Q: Which surface of the target does this binder cover?

A: The target is a DUF2007 domain-containing protein from Brevibacillus. The 91-residue minibinder pairs its third strand with an exposed target strand and lays its second helix against the neighboring helix and sheet. All structures and outcomes here are computed, and none comes from an assay.

Q: Here is the target: MAAIIALFRDEQEAQQVIRQLVLESAIQSITFLHGHDHHAMPGHPDSSISDALHRQGFAAEQCASCMQALGDGRAAVLLECDDAADMLVALHSYGVRNYHMA

And the starting binder: DYLTIILTLSAKGLKPEIKKNEDGTITITIEKNKNKKKLSFQIIFSFPDFEPHDEEVLEELLKKVEKVGDIMGLSEEEKEAVKKLVRELFN

In silico complex, binder last:
């Protein structure tokens, strides 16, 4: 079991790529990570998301990168799969280059 | 009725679970069981505290369910059933 955080320019790109990955890849779990509007609600809007990523084994720097992407209005998707190499090949075939591996 | 919706979706191989977590986030999980393979789709929706306007939170959640449902290939009937379960969380 491997865990990958894929980062997308926006939600529409994420939806298009994830729709295709579901059709052609052996994925165990797909988690769409949604924070509230970070610039309008200061405080601690994404602590549950960060905790979920830590539980999957992502380093603090990887979690911070994900949280910053969400704060910039980008999209983040947590993928759990049996074969990381197959998933990375699939992500690269769709032009996805921004990701973190646990 | 909540139970009726759950049983209807189960007959189609869909197992939804919706819960409000202790940290104030909402997790929507939809398991799809086909060909002896389990695929889980989740939405972790984070909002400040317990959100002062349930209607705004509910509307955002329903939009996310619609989008994830499209990715999962759910029919309009199946998406509406899941949305009804989400609405029950706010009653």
């Amino acid at each position: 079991m491997a865990a990958i955080i894929a980062l997308f320019r926006d939600e529409q790109e994420a939806q298009q790529v994830i729709r295709q990955l579901v059709l052609e890849s052996a994925i165990q779990s797909i988690t769409f990570l949604h924070g509230h509007d970070h610039h309008a609600m200061p405080g601690h809007p994404d602590s549950s998301i960060s905790d979920a990523l830590h539980r999957q084994g992502f380093a603090a720097e990887q979690c911070a990168s994900c949280m910053q992407a969400l704060g910039d209005g980008r999209a983040a998707v947590l993928l759990e799969c049996d074969d990381a190499a197959d998933m990375l090949v699939a992500l690269h075939s769709y032009g996805v280059r921004n990701y973190h591996m646990a | 009725d909540y139970l009726t919706i759950i049983l209807t979706l189960s007959a189609k191989g869909l197992k939804p679970e919706i819960k409000k977590n202790e940290d104030g986030t909402i997790t929507i999980t939809i398991e799809k069981n086909k060909n002896k393979k389990k695929l889980s789709f989740q939405i972790i929706f984070s909002f400040p505290d317990f959100e002062p306007h349930d209607e705004e939170v509910l509307e955002e959640l329903l939009k996310k369910v619609e989008k994830v449902g499209d990715i999962m290939g759910l029919s309009e009937e199946e998406k509406e059933a899941v949305k009804k379960l989400v609405r029950e969380l706010f009653n």

What holds them together?

A: Binder S40, Q42, I44 and S46 make backbone hydrogen bonds along target Q28 to H34. Binder F41, V68 and I71 cover a hydrophobic patch including target V22, I30 and F32.

Q: Which way does K38->E + Q42->N shift affinity?

A: Sharply downward, by prediction. In the starting binder, our first baseline, K38 grazes target I27 and Q28, while Q42 hydrogen-bonds to target T31. The shorter asparagine may not reach, but this candidate has no reliable pose to distinguish the mutations' effects.

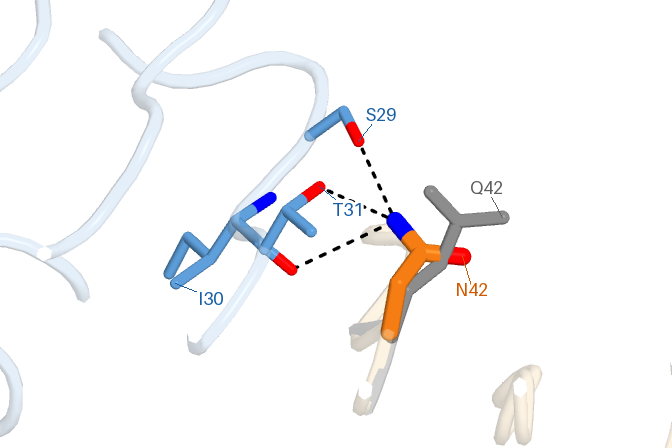
Binder Q42->N beside target S29, I30 and T31, with the old side chain gray, the new one orange and target residues blue. Dashes in these pictures mark polar contacts in a single prediction; only those that persist from model to model count as bonds in the text.

Q: Is K64->H + K67->G a better binder than the baseline?

A: Yes, it is predicted to be better, and it becomes the baseline. Both lysines give up salt bridges to target E11. Binder H64 rests against target E11 and H34, keeping a hydrogen bond to the latter, while G67 only brushes target Q15. The compact ring may suit this site, though the contacts don't clearly explain the gain.

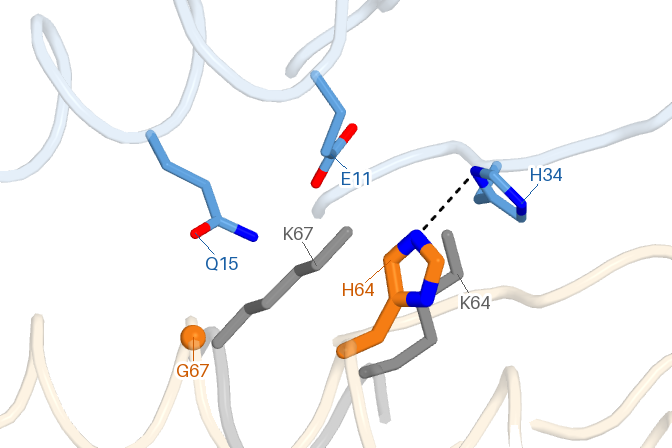
Binder K64->H + K67->G near target E11, Q15 and H34.

Q: Say we add D49->Y + G67->K. Gain, loss or no real change?

A: A large predicted loss. Baseline D49 lies against target H39 and G67 skims target Q15, but the candidate cannot be placed confidently. Since the starting binder accommodates K67, the bulky tyrosine is suspect, although lysine might behave differently beside binder H64.

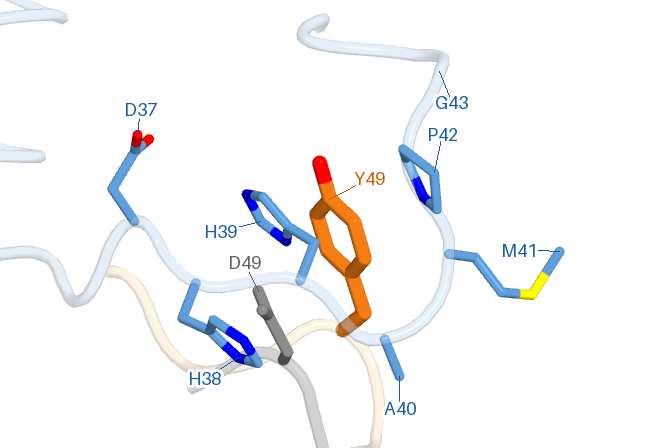
Binder D49->Y, overlaid on the baseline pose, near target H38, H39 and M41.

Q: Would K34->I + Q42->R be a stronger or weaker candidate?

A: Stronger, the predictions suggest, and both mutations carry forward. Binder R42 keeps the strand pairing, hydrogen-bonds to target S29 and adds a salt bridge to target E80. Binder I34 lightly meets target V22, where lysine has no stable contact. Elsewhere, binder K37 gains hydrogen bonds to the backbone of target S25 and I27, while bonds to target S48 disappear. The new charge pair plausibly helps, but neither mutation is isolated.

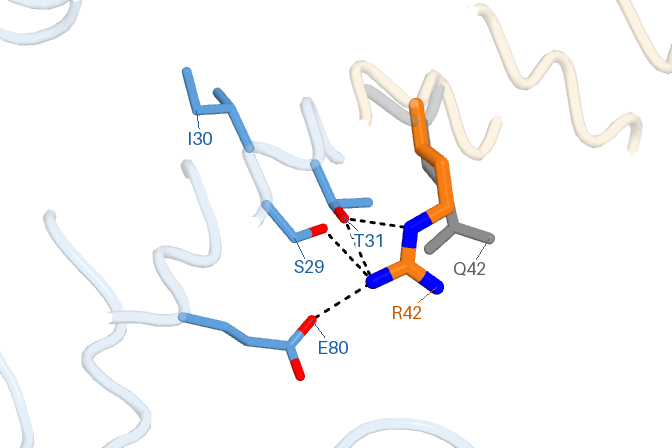
Binder Q42->R with target S29, I30, T31 and E80.

Q: Should K37->R + F50->P be avoided?

A: Yes, predicted binding drops. Arginine preserves the hydrogen bonds to target S25 and I27, but proline loses the phenylalanine's contact with target M41. That lost hydrophobic packing, or a stiffer loop, may be the cost.

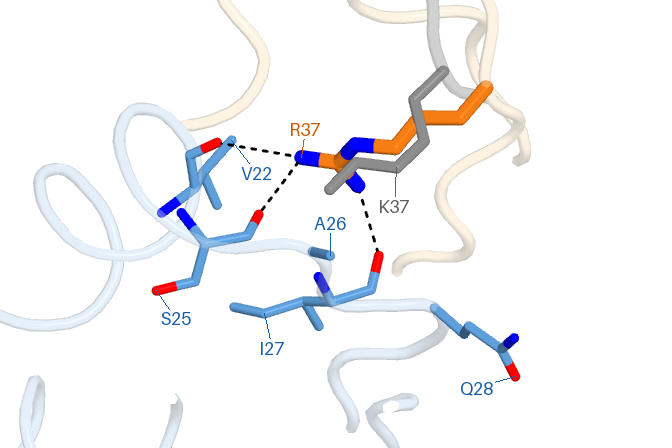
Binder K37->R beside target S25, A26 and I27.

Q: What is the verdict on K37->F + R42->A: tighter, looser or the same?

A: Much looser, as modelled, with no dependable pose. Phenylalanine's side chain cannot replace lysine's hydrogen bonds to target S25 and I27, and alanine cannot form a salt bridge with target E80. Two polar anchors presumably go at once.

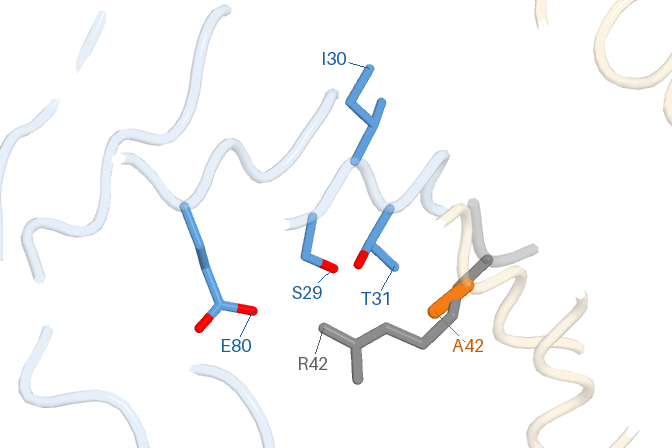
Binder R42->A with target S29, T31 and E80.

Q: In which direction does S40->D + P48->L move affinity?

A: It is expected to fall steeply. Baseline S40 pairs with target Q28 and I30, whereas P48 hardly reaches target H38. A charge within the paired strand could be costly, but no trustworthy pose is available to check that.

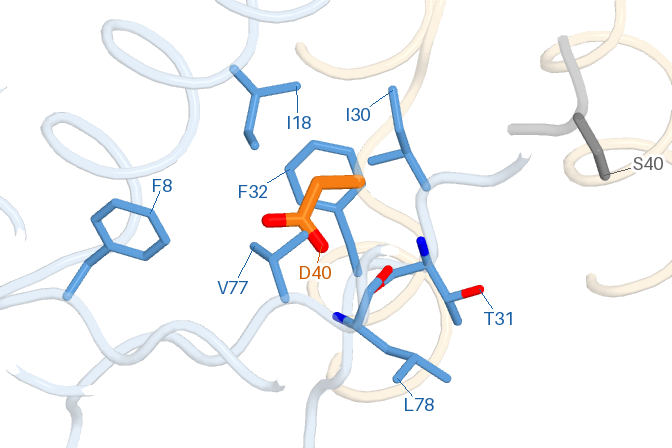
Binder S40->D, overlaid on the baseline pose, near target I30, T31 and F32.

Q: Does K38->P + V68->A bind better than the baseline?

A: No, it is predicted to be far poorer. Alanine loses valine's packing against target F32. Proline still grazes target Q28, but neighboring binder K37 loses its bonds to target S25 and I27. A distorted strand and an underfilled hydrophobic patch could both contribute.

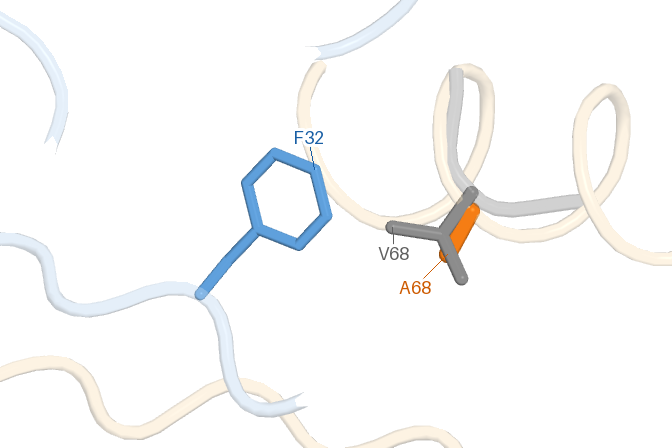
Binder V68->A opposite target F32.

Q: Suppose the binder carries K37->R + K38->Y. Does it gain or lose?

A: It loses heavily in the predictions. Binder R37 now leans on target A26 instead of hydrogen-bonding to S25 and I27, and tyrosine, like lysine, scarcely meets target Q28. Arginine keeps those bonds in the earlier candidate, so the adjacent tyrosine may alter how it sits.

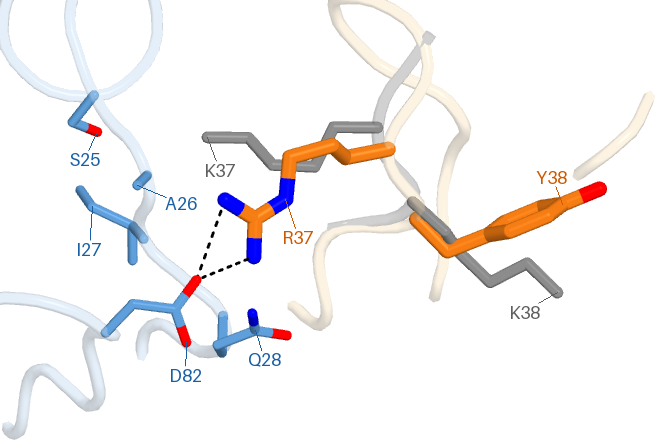
Binder K37->R + K38->Y along target S25, A26, I27 and Q28.

Q: Is H64->L + I71->T stronger or weaker?

A: Weaker, by prediction. Leucine retains histidine's packing against target E11 and H34. Binder I71 spans target Q15, I18, R19 and F32, but threonine keeps only I18 and R19, suggesting that a smaller, polar side chain covers this patch less well.

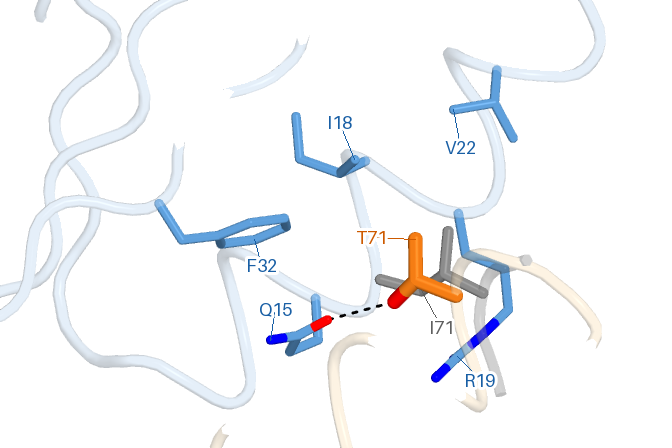
Binder I71->T among target Q15, I18, R19 and F32.

Q: Should a designer avoid R42->E + P48->F?

A: Yes, computed binding falls greatly. Glutamate keeps its backbone pairing but loses the salt bridge to target E80, which it may repel. Phenylalanine gains packing against target H38, while binder K37 and S40 lose hydrogen bonds to the target.

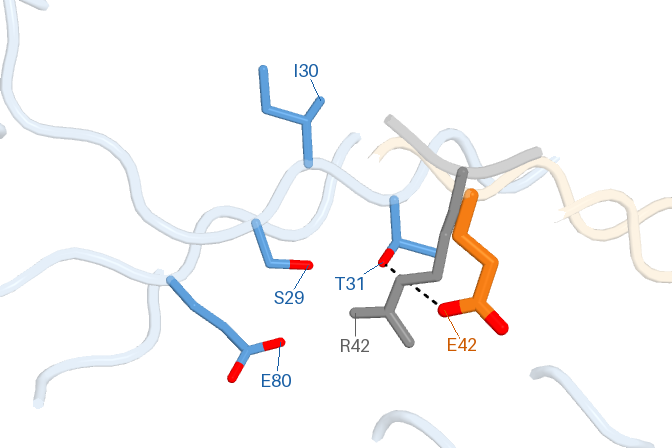
Binder R42->E with target S29, T31 and E80.

Q: Tighter, looser or the same with K37->S + F41->L?

A: Far looser, as predicted. Serine seems too short to keep lysine's bonds to target S25 and I27, and leucine loses phenylalanine's hold on target V22 and I30. Binder L39 picks up target I30, apparently without compensating.

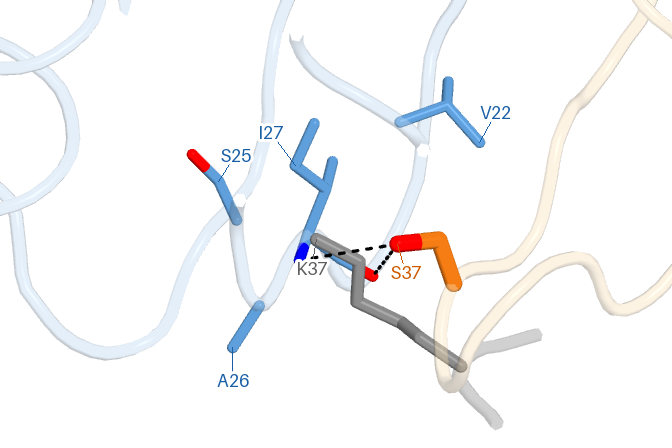
Binder K37->S near target S25, A26 and I27, with the baseline overlaid on the new pose.

Q: Where does E22->K + F45->W + P48->V + D49->E send affinity?

A: Far downward, in the modelling. Binder position 22 stays off the interface, and tryptophan meets target H34 as phenylalanine does. Binder loop positions 48 and 49 lose only faint contacts with target H38 and H44. These changes don't explain so large a drop.

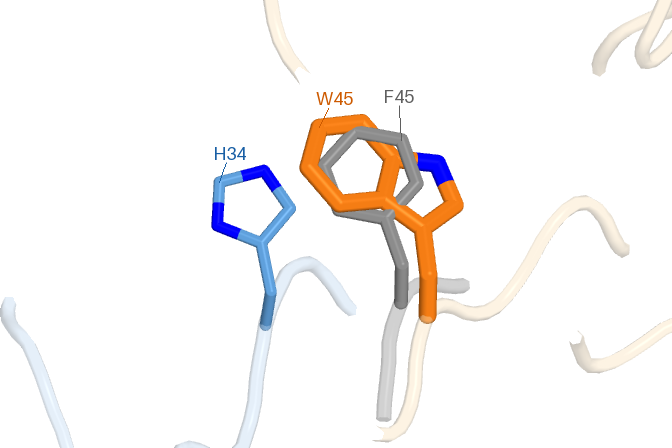
Binder F45->W beside target H34.

Q: Is F41->H + F50->I better than the baseline?

A: No, predicted binding is much poorer, and the pose is uncertain. Baseline F41 covers target V22 and I30, and F50 meets target M41. Polar histidine probably suits that greasy patch less well, though either mutation could matter.

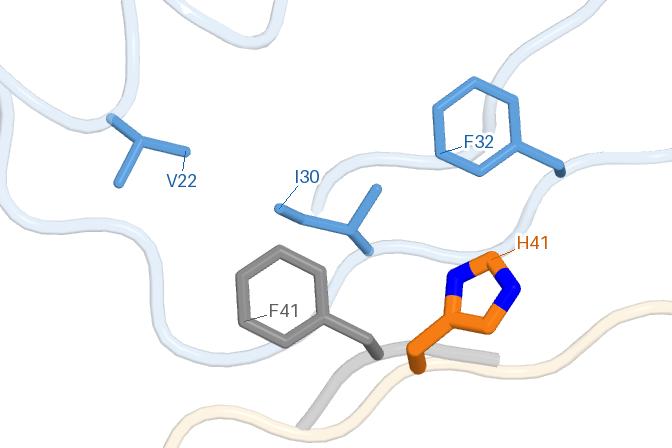
Binder F41->H near target V22, I30 and F32.

Q: Say we introduce E22->H + I34->F + H64->Q + V68->L. Gain, loss or neither?

A: A predicted loss. Binder H22 stays clear of the target, and F34 loses isoleucine's light touch on target V22. Glutamine hydrogen-bonds to target H34 but gives up packing against E11, while leucine still meets target F32. No single cause stands out.

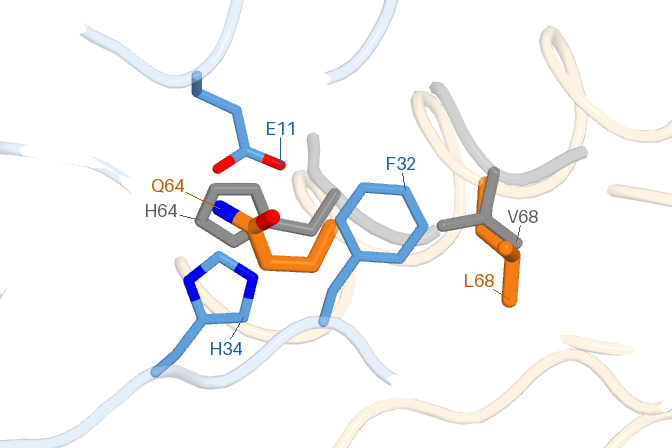
Binder H64->Q + V68->L with target E11, F32 and H34.

Q: Would S40->T + I44->L + S46->Q + P48->D be stronger or weaker?

A: Stronger, by prediction, so it becomes the baseline. The strand pairing survives. Binder Q46 trades serine's hydrogen bond to target H38 for bonds to the backbone of target S48 and I49, and packs along S47 to I49. Binder L44 exchanges target T31 for I49, T40 keeps serine's contacts, and D48 has no lasting partner. Glutamine's longer reach may help, but the four mutations share the credit.

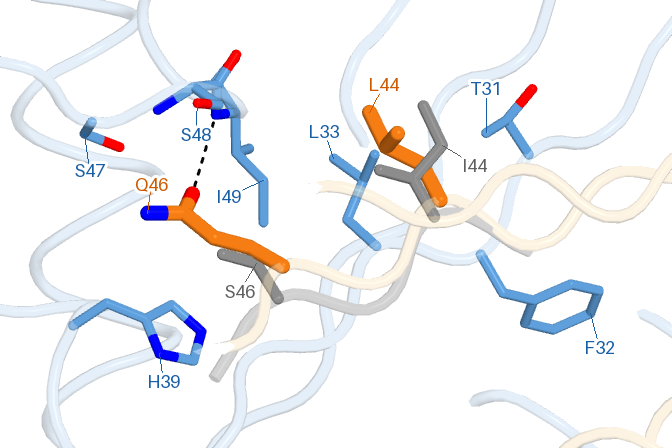
Binder I44->L + S46->Q near target L33, S47, S48 and I49.

Q: Should P16->A + F45->H be avoided?

A: Yes, binding is expected to drop. Binder position 16 has no stable target contact either way, and histidine lies against target H34 and H36 just as phenylalanine does. The contacts leave this unexplained, though ring polarity or loop flexibility might matter.

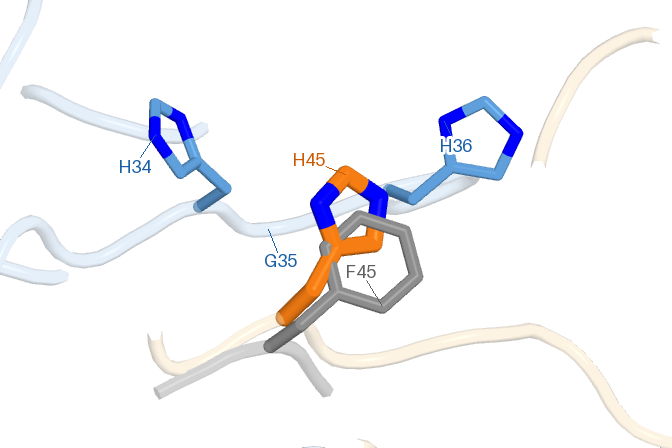
Binder F45->H beside target H34, G35 and H36.

Q: Which design is best overall?

A: The one carrying K34->I + S40->T + Q42->R + I44->L + S46->Q + P48->D + K64->H + K67->G, predicted to bind far better than the start: DYLTIILTLSAKGLKPEIKKNEDGTITITIEKNINKKKLTFRILFQFDDFEPHDEEVLEELLKHVEGVGDIMGLSEEEKEAVKKLVRELFN

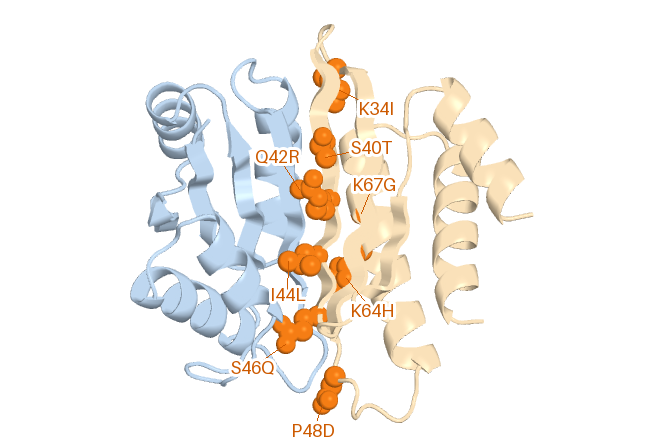
The final complex, with the target pale blue, the binder pale orange and side chains that differ from the start as orange spheres.

Q: So what does this target want from a binder?

A: The predictions favor a strand whose positions 40, 42, 44 and 46 pair with target Q28 to H36. Long polar side chains anchor it: binder K37 reaches target S25 and D82, binder R42 reaches target E80, and binder Q46 reaches the backbone of target S48 and I49.

They also favor hydrophobic cover, with binder F41 on target V22 and I30, L44 on target L33 and I49, and V68 and I71 on target F32. The rings of binder F45 and H64 meet target H34.

They disfavor candidates with proline in the pairing strand, a short or acidic residue at binder position 42, replacements for K37, or smaller or more polar residues at 41, 68 and 71. Because every candidate combines mutations, these preferences remain inferences.